Mutating an antibody Fv against a Sphingobacterium phage protein

The target was a phage protein from Sphingobacterium, or possibly one domain of it. The site was a mostly helical surface with short loops at its edges, and the binder was an antibody Fv with a heavy and a light chain. All structures were computed, and every effect on binding was judged by a model's assessment of the interface rather than measured.

Target sequence: MKKQNSRILDLKEVGFTDLEGNFTAINFDQKDLGNTLFKNAQSIEMDAFAKAIHTDGKAELNEVVEGELISMVQHMYQHRVSQALIETIKKIK

Starting Fv: VH: EVQLQQSGAELVRPGASVKLSCTASGFTSTSGSLHWVKQRPEQGLEWIGRIVLSNGDIRYAPKFQDKATITADTSSNTAYLQLSSLTSEDTAVYYCTRGDFPSGYYFAYWGQGTTLTVSS VL: DIQMTQTTSSLSASLGDRVTISCRASQDIYNVLNWYQQKPDGTVKLLIYYAKRLQSGVPSRFSGSGSGTDYSLTISNLEQEDIATYFCQQEFDPPFTFGGGTKLEIK

A model of the two together, with the target as the first chain:
């Protein structure tokens, strides 16, 4: 019987895959990202998410956090970075 | 008092260029993005692009990639939209919009709009 | 590009009515959807963000619902000042496209 896995966004898994299939991770400053998320959080869930990113470089996703994160990164970060985050979120089920 | 003040109406000839402005006052945040939106009566609202205020990163809608140039001057809290090689299709009202966290979401504040008329 | 469809272009209702305006996305937009009111004078106001959250200063008679590809704006207890055109917008993937708008008129 398989356990239901938590949906975790892990910054080490966010990056770019080239046409040959080679993955290159984005080198995040997780404390800076966590602080940015925290300063702009509009929910208690995002507060907790931001703290986990700051501390651990990974955090649990939920429906509240996903929408807020997707919107926030597109207003705060370079397009290539925001797209990498969004594509990673889409893969996590 | 949060305000986006846009430059006045423009009447220009085809083939010319125009530079529209949007000046922010009363905002507490220097982060986030400023966006430009075009509105024609028959075409509705179209997102042109945005500039990230903290780092200057710019993204355009593909339709406007060769038409629009977005810039900002942080010293005057002013963003600009330059439109080149003007045609009758550029006749529209142009809006700027941005947020101001924590009081306002990213599209919470809109300028009054600038009417651009392209006429021979 | 993500297409946003508001199939109803014009809607008439009476004062005090409840009206619902629909918006459909061409793909899942993960609730990253905004609703706007544009008054006849051109003034644009954000009503709802993240599909369901009310922007500060917006009357509570406005509410948002939906998920995935199907979203709605509901105006309860319709007032004269609600005469406007209402637009949805997805903010999931640039270009951040708008619906075609729904013009609300009072009978």
């Amino acid at each position: 019987m398989k356990k239901q896995n938590s949906r975790i966004l892990d910054l080490k898994e966010v990056g770019f895959t080239d046409l040959e299939g080679n993955f290159t991770a984005i080198n995040f400053d997780q404390k800076d990202l966590g602080n940015t998320l925290f300063k702009n959080a509009q929910s208690i869930e995002m507060d907790a998410f931001a703290k986990a990113i700051h501390t651990d470089g990974k955090a649990e996703l939920n429906e509240v956090v996903e929408g807020e994160l997707i919107s926030m990164v597109q207003h705060m970060y370079q397009h290539r970075v925001s797209q990498a985050l969004i594509e990673t979120i889409k893969k996590i089920k | 008092e949060v305000q986006l003040q846009q430059s006045g109406a423009e009447l220009v000839r085809p083939g010319a260029s125009v530079k529209l402005s949007c000046t922010a006052s009363g905002f507490t945040s220097t982060s986030g993005s400023l966006h430009w939106v075009k509105q024609r009566p028959e075409q509705g609202l179209e997102w042109i692009g945005r500039i990230v205020l903290s780092n200057g990163d710019i993204r355009y809608a593909p339709k406007f990639q060769d038409k629009a140039t977005i810039t900002a001057d942080t010293s005057s809290n002013t963003a600009y939209l330059q439109l080149s090689s003007l045609t009758s299709e550029d006749t529209a009202v142009y809006y700027c919009t941005r947020g101001d966290f924590p009081s306002g979401y990213y599209f919470a504040y809109w300028g009054q709009g600038t009417t651009l008329t392209v006429s021979s | 590009d993500i297409q946003m469809t508001q199939t109803t272009s014009s809607l008439s209702a009476s004062l005090g009515d409840r009206v619902t305006i629909s918006c459909r996305a061409s793909q899942d937009i993960y609730n990253v959807l905004n609703w706007y009111q544009q008054k006849p004078d051109g003034t644009v106001k954000l009503l709802i963000y993240y599909a369901k959250r009310l922007q500060s200063g917006v009357p509570s008679r406005f509410s948002g619902s939906g998920s995935g590809t199907d979203y709605s704006l509901t105006i309860s207890n319709l007032e004269q000042e609600d005469i406007a055109t209402y637009f949805c917008q997805q903010e999931f993937d640039p270009p951040f496209t708008f619906g075609g708008g729904t013009k609300l008129e009072i009978k």

Numbering runs sequentially along each chain, without an antibody scheme. Binder residues are labelled heavy or light, and unlabelled residues belong to the target. The site centred on a helical stretch containing I70, S71, Q74, H75 and M76, flanked by N40 and Q42 on one side and by Q78 and H79 on another. Each variant was compared with the baseline, the best design up to that point.

The first variant, heavy Y105->V, was predicted to impair binding. The tyrosine, in CDR-H3, had hydrogen-bonded to S71, and with valine the complex could not be modelled confidently. Valine is short and has no hydroxyl, so losing that polar reach is a plausible cause.

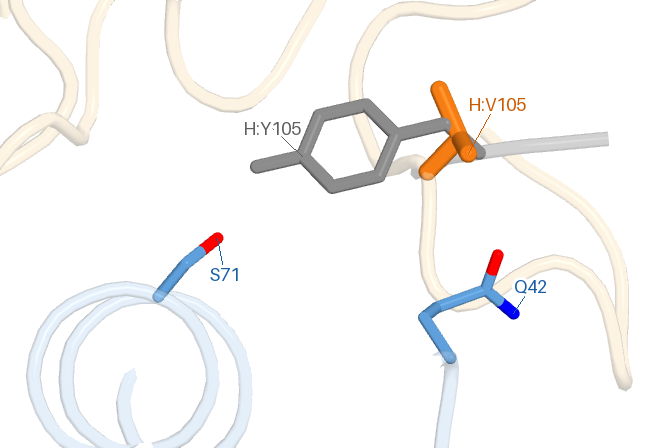
Heavy Y105->V is shown near Q42 and S71, with the old side chain in gray, the new one in orange and target residues in blue. Only one of the repeated predictions is pictured each time, with dashes for its possible hydrogen bonds; some don't hold up in repeat predictions, and the text doesn't count them.

Next door, heavy Y106->R was predicted to impair binding severely. The aromatic ring had lain against S71, M72, H75 and M76, and the variant gave no reliable pose. A flexible, charged arginine is probably a poor substitute for a flat ring on this methionine-rich patch.

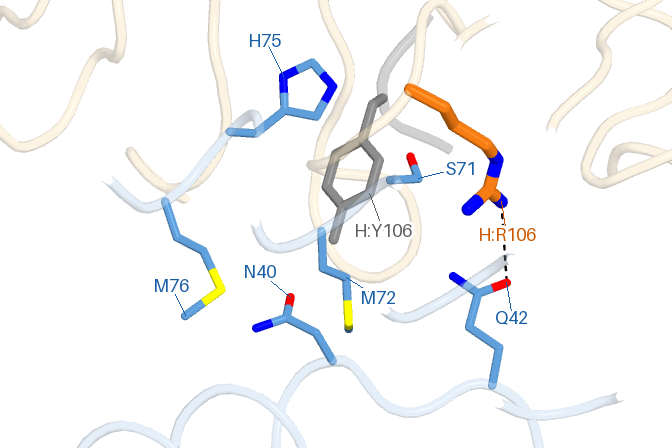
Heavy Y106->R is shown with S71, M72, H75 and M76.

Light V32->F, in CDR-L1, also brought a large predicted loss of binding. Valine had fitted against G67, I70 and S71, where the tiny glycine lets a partner come close to the helix. No trustworthy pose emerged with phenylalanine, which may simply have been too bulky.

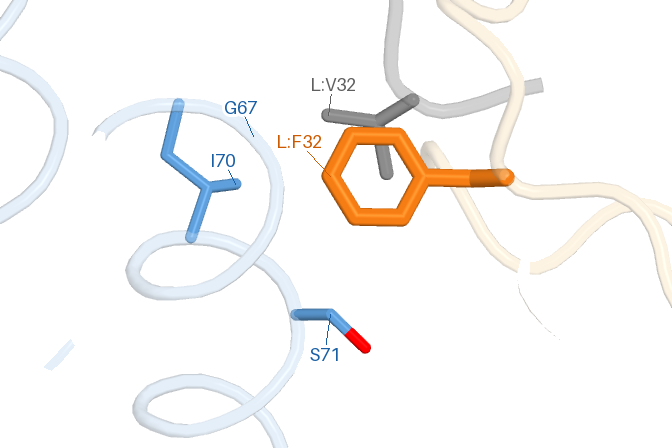
Light V32->F is shown against G67, I70 and S71.

Two CDR-L3 mutations, light D93->E and light F96->Y, were together predicted to improve binding, and both entered the baseline. Light residue 93 stayed peripheral, grazing Q74 and Q83 as aspartate and only Q74 as glutamate. Light Y96 kept the ring's packing on Q74 and added a hydrogen bond to it. Elsewhere, the backbone of heavy P102 bonded to Q42 and light P94 reached H79, while heavy R50 lost its bond to the Q74 backbone. The new hydroxyl, well suited to a glutamine, is an attractive explanation, but the pair shares the credit.

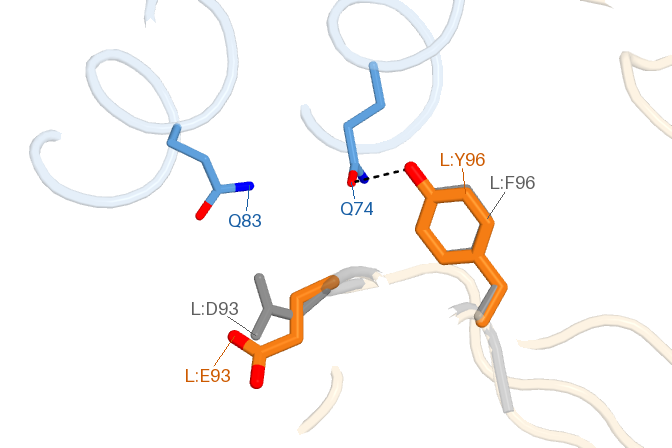
Light F96->Y and light D93->E are shown with Q74 and Q83.

Light Y30->R left predicted binding essentially unchanged and was not kept. This CDR-L1 tyrosine had rested on I70 and K90, whereas arginine formed a salt bridge with E66 but came near the like-charged R7. Light E93 similarly gained a salt bridge with K90 while approaching the acidic E87. Light F92 lost touch with I86, and light P94 with H79. The new attractions seem to have been offset by repulsion and lost packing.

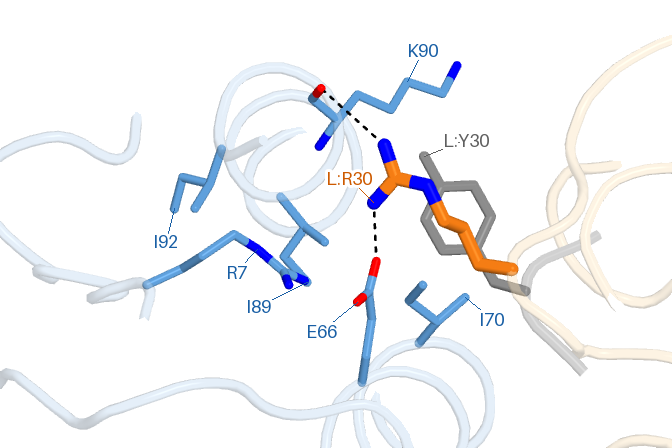
Light Y30->R is shown among R7, E66, I70 and K90.

With light E91->H, the model predicted sharply impaired binding. This CDR-L3 glutamate had hydrogen-bonded to S71 and H75, packed on H75, and bonded to Q74 through its backbone. The histidine variant could not be placed with confidence. A carboxylate can accept hydrogen bonds from several directions, an arrangement that a histidine ring probably could not reproduce.

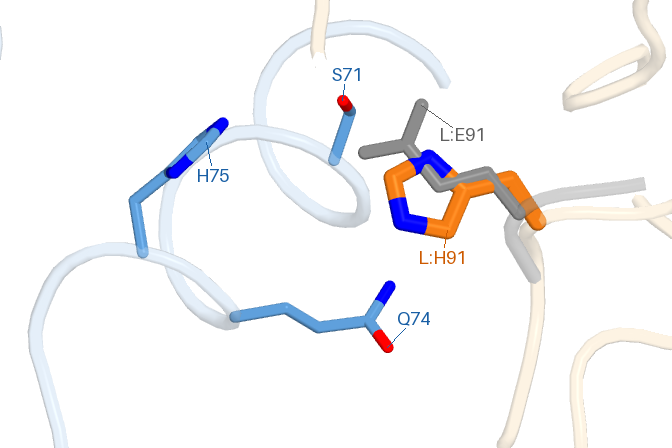
Light E91->H is shown with S71, Q74 and H75.

Heavy F101->M, in CDR-H3, was predicted to improve binding and joined the baseline. Methionine packed on N40 and Q42 just as phenylalanine had, and light Y50 gained contact with Q42. The flexible chain may have fitted these residues better than a rigid ring, although the contacts changed too little to establish that.

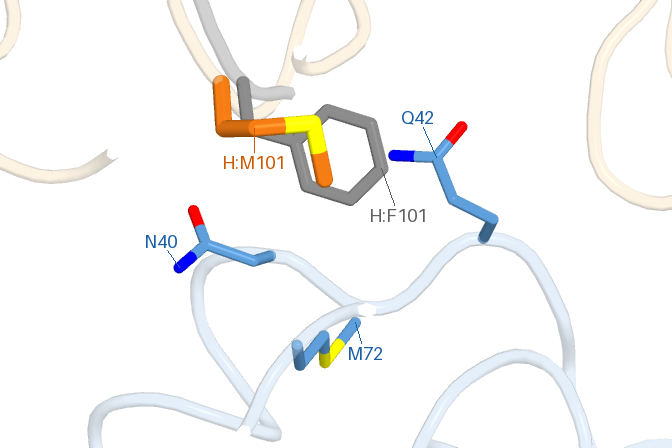
Heavy F101->M is shown near N40, Q42 and M72.

Combining heavy R59->S with heavy P102->R was predicted to impair binding greatly. In CDR-H2, serine still packed on H79, as arginine had. In CDR-H3, the new arginine made no stable target contact, and the proline's backbone bond to Q42 was gone. Heavy M101 and light Y50 also lost their packing on Q42. That pattern suggests trouble around Q42, but this variant could not separate the two mutations.

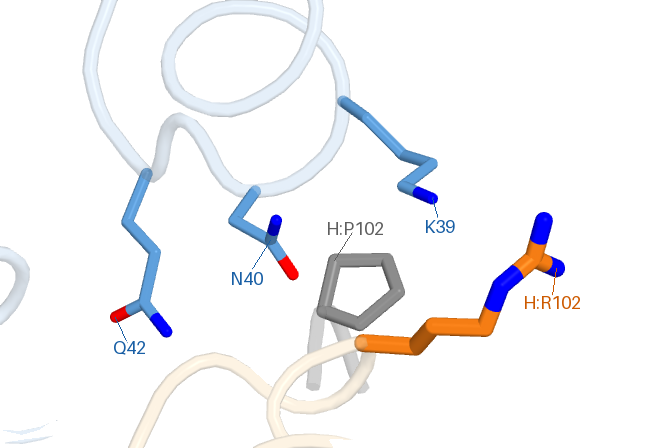
Heavy P102->R is shown near K39, N40 and Q42.

A steep fall in predicted binding followed heavy F107->T. In the baseline this CDR-H3 phenylalanine only brushed H75, and threonine made no lasting contact. Yet heavy N55 lost its bond to the M76 backbone, heavy M101 its packing on Q42, and heavy Y105 its bond to S71. The ring probably supported the surrounding loops, a reminder that a residue can matter while hardly touching the target.

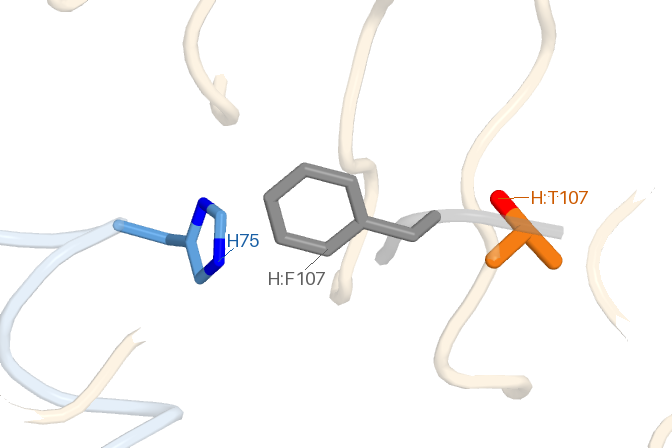
Heavy F107->T is shown with H75.

Heavy M101->F with light Y96->F restored two starting residues and was predicted to impair binding heavily. Both phenylalanines kept the packing, on N40 and Q42 and on Q74 respectively, but the hydroxyl's bond to Q74 vanished. Heavy R50 regained the Q74 backbone and heavy S33 packed on H75, while heavy N55 lost its bond to M76 and light Y50 left Q42. Light E93 remained, so it evidently could not sustain the earlier gains alone.

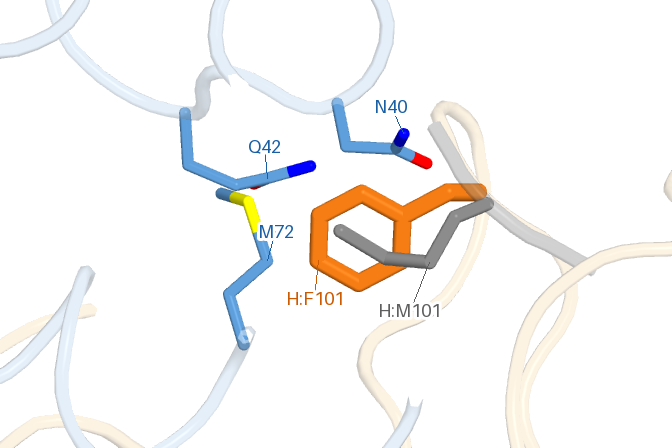
Heavy M101->F is shown beside N40, Q42 and M72.

The pair heavy M101->S and heavy Y106->N was predicted to impair binding by a wide margin. Serine only skimmed N40, where methionine had covered N40 and Q42. Asparagine kept the tyrosine's contact with H75 but lost M72. Heavy Y105 switched its hydrogen bond from S71 to Q42, and heavy P102 lost its own bond to Q42. Two small polar residues likely left too little packing surface, though their separate costs are unknown.

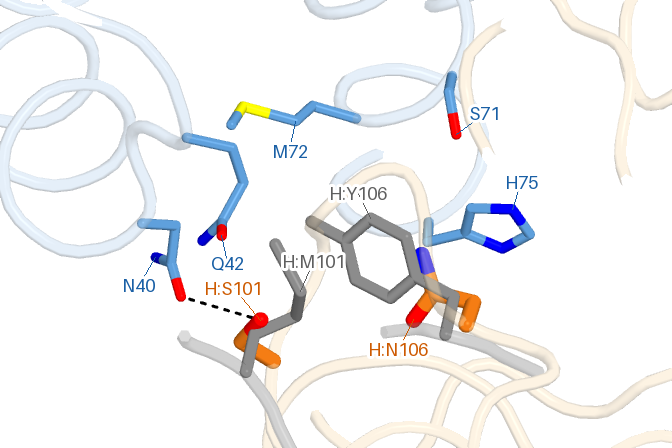
Heavy Y106->N and heavy M101->S are shown with N40, Q42, S71, M72 and H75.

For heavy Y106->P together with light E91->F, predicted binding was far weaker, and no dependable pose was found. Proline removed the ring that had lain on M72 and H75, and phenylalanine could not make the glutamate's side-chain bonds to S71 and H75. Either could have been enough, since both positions had already fared badly when changed singly.

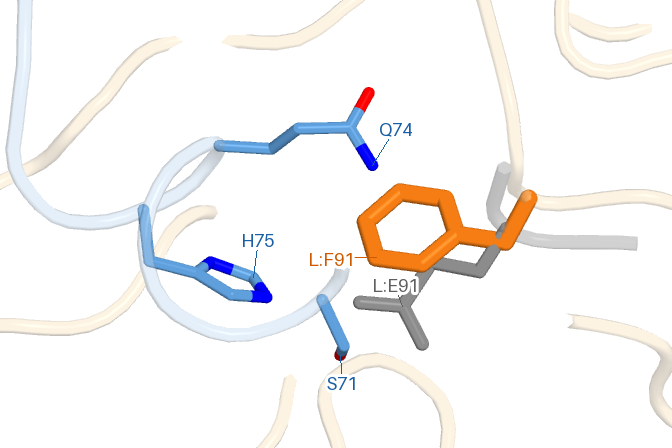
Light E91->F is shown beside S71, Q74 and H75.

On its own, heavy P102->Y was predicted to impair binding drastically, leaving the pose uncertain. Proline had bonded to Q42 through its backbone, which tyrosine could in principle also do. Proline restricts backbone geometry, however, so the loop's shape may have been what was lost.

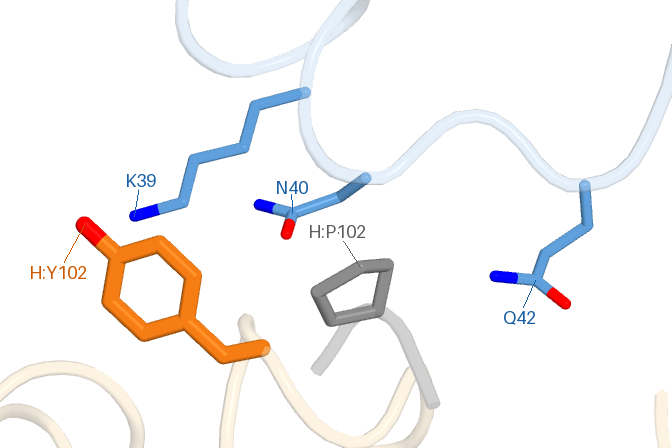
Heavy P102->Y is laid onto the earlier design's pose, near K39, N40 and Q42.

Heavy R59->Y was predicted to improve binding and became part of the baseline. Both side chains packed on H79, and no contacts were gained or lost elsewhere, so the contacts do not explain the gain. A neutral aromatic ring may simply pack better against histidine.

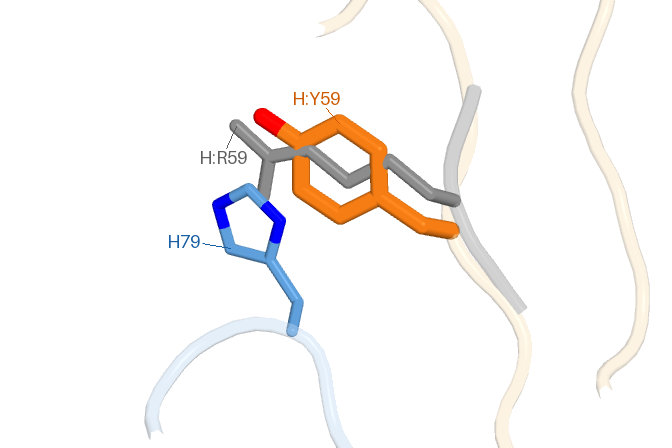
Heavy R59->Y is shown with H79.

Heavy P102->G was predicted to impair binding profoundly. Proline had packed on N40 and bonded to Q42, whereas glycine made only glancing contact with K39 and N40. Heavy M101 lost Q42, though heavy Y106 gained packing on S71. Tiny glycine fared badly, as had bulky tyrosine and the arginine-containing pair, which suggests that proline's rigidity mattered more than size.

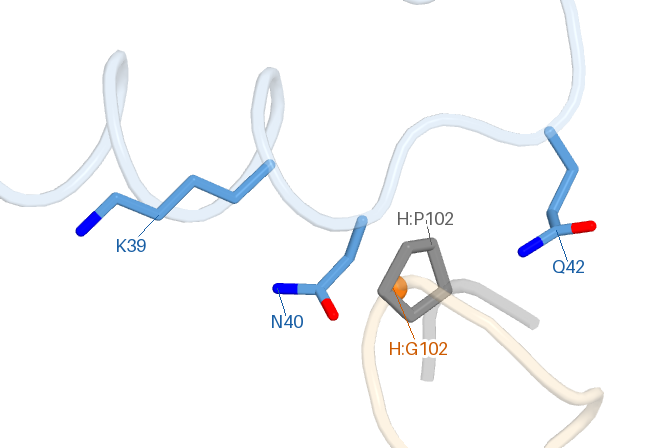
Heavy P102->G is shown near K39, N40 and Q42.

The best design carried heavy R59->Y, heavy F101->M, light D93->E and light F96->Y. It was predicted to bind far better than the start, with a confidently modelled interface.

Final Fv: VH: EVQLQQSGAELVRPGASVKLSCTASGFTSTSGSLHWVKQRPEQGLEWIGRIVLSNGDIYYAPKFQDKATITADTSSNTAYLQLSSLTSEDTAVYYCTRGDMPSGYYFAYWGQGTTLTVSS VL: DIQMTQTTSSLSASLGDRVTISCRASQDIYNVLNWYQQKPDGTVKLLIYYAKRLQSGVPSRFSGSGSGTDYSLTISNLEQEDIATYFCQQEFEPPYTFGGGTKLEIK

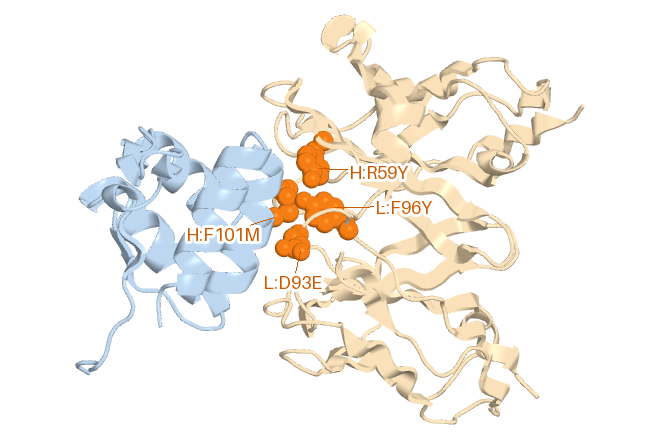
The final complex shows the target in pale blue, the binder in pale orange and side chains that differ from the start as orange spheres.

For this target, the predictions favor hydrogen bonds to the central helix, surrounded by close packing. They favor glutamate at light 91 for S71 and H75, tyrosine at heavy 105 for S71, and tyrosine at light 96 for Q74, although that last was never changed alone. They also favor aromatic rings at heavy 106 for M72 and H75, at heavy 59 for H79, and at heavy 107, apparently for support. Near N40 and Q42, they prefer flexible methionine at heavy 101 beside rigid proline at heavy 102, and light 32 did best with compact valine. Added charge at light 30 brought no predicted benefit. The changes to avoid are crowding G67, replacing that proline or the central glutamate, and trading the CDR-H3 aromatics at heavy 105 to 107 for small or charged side chains.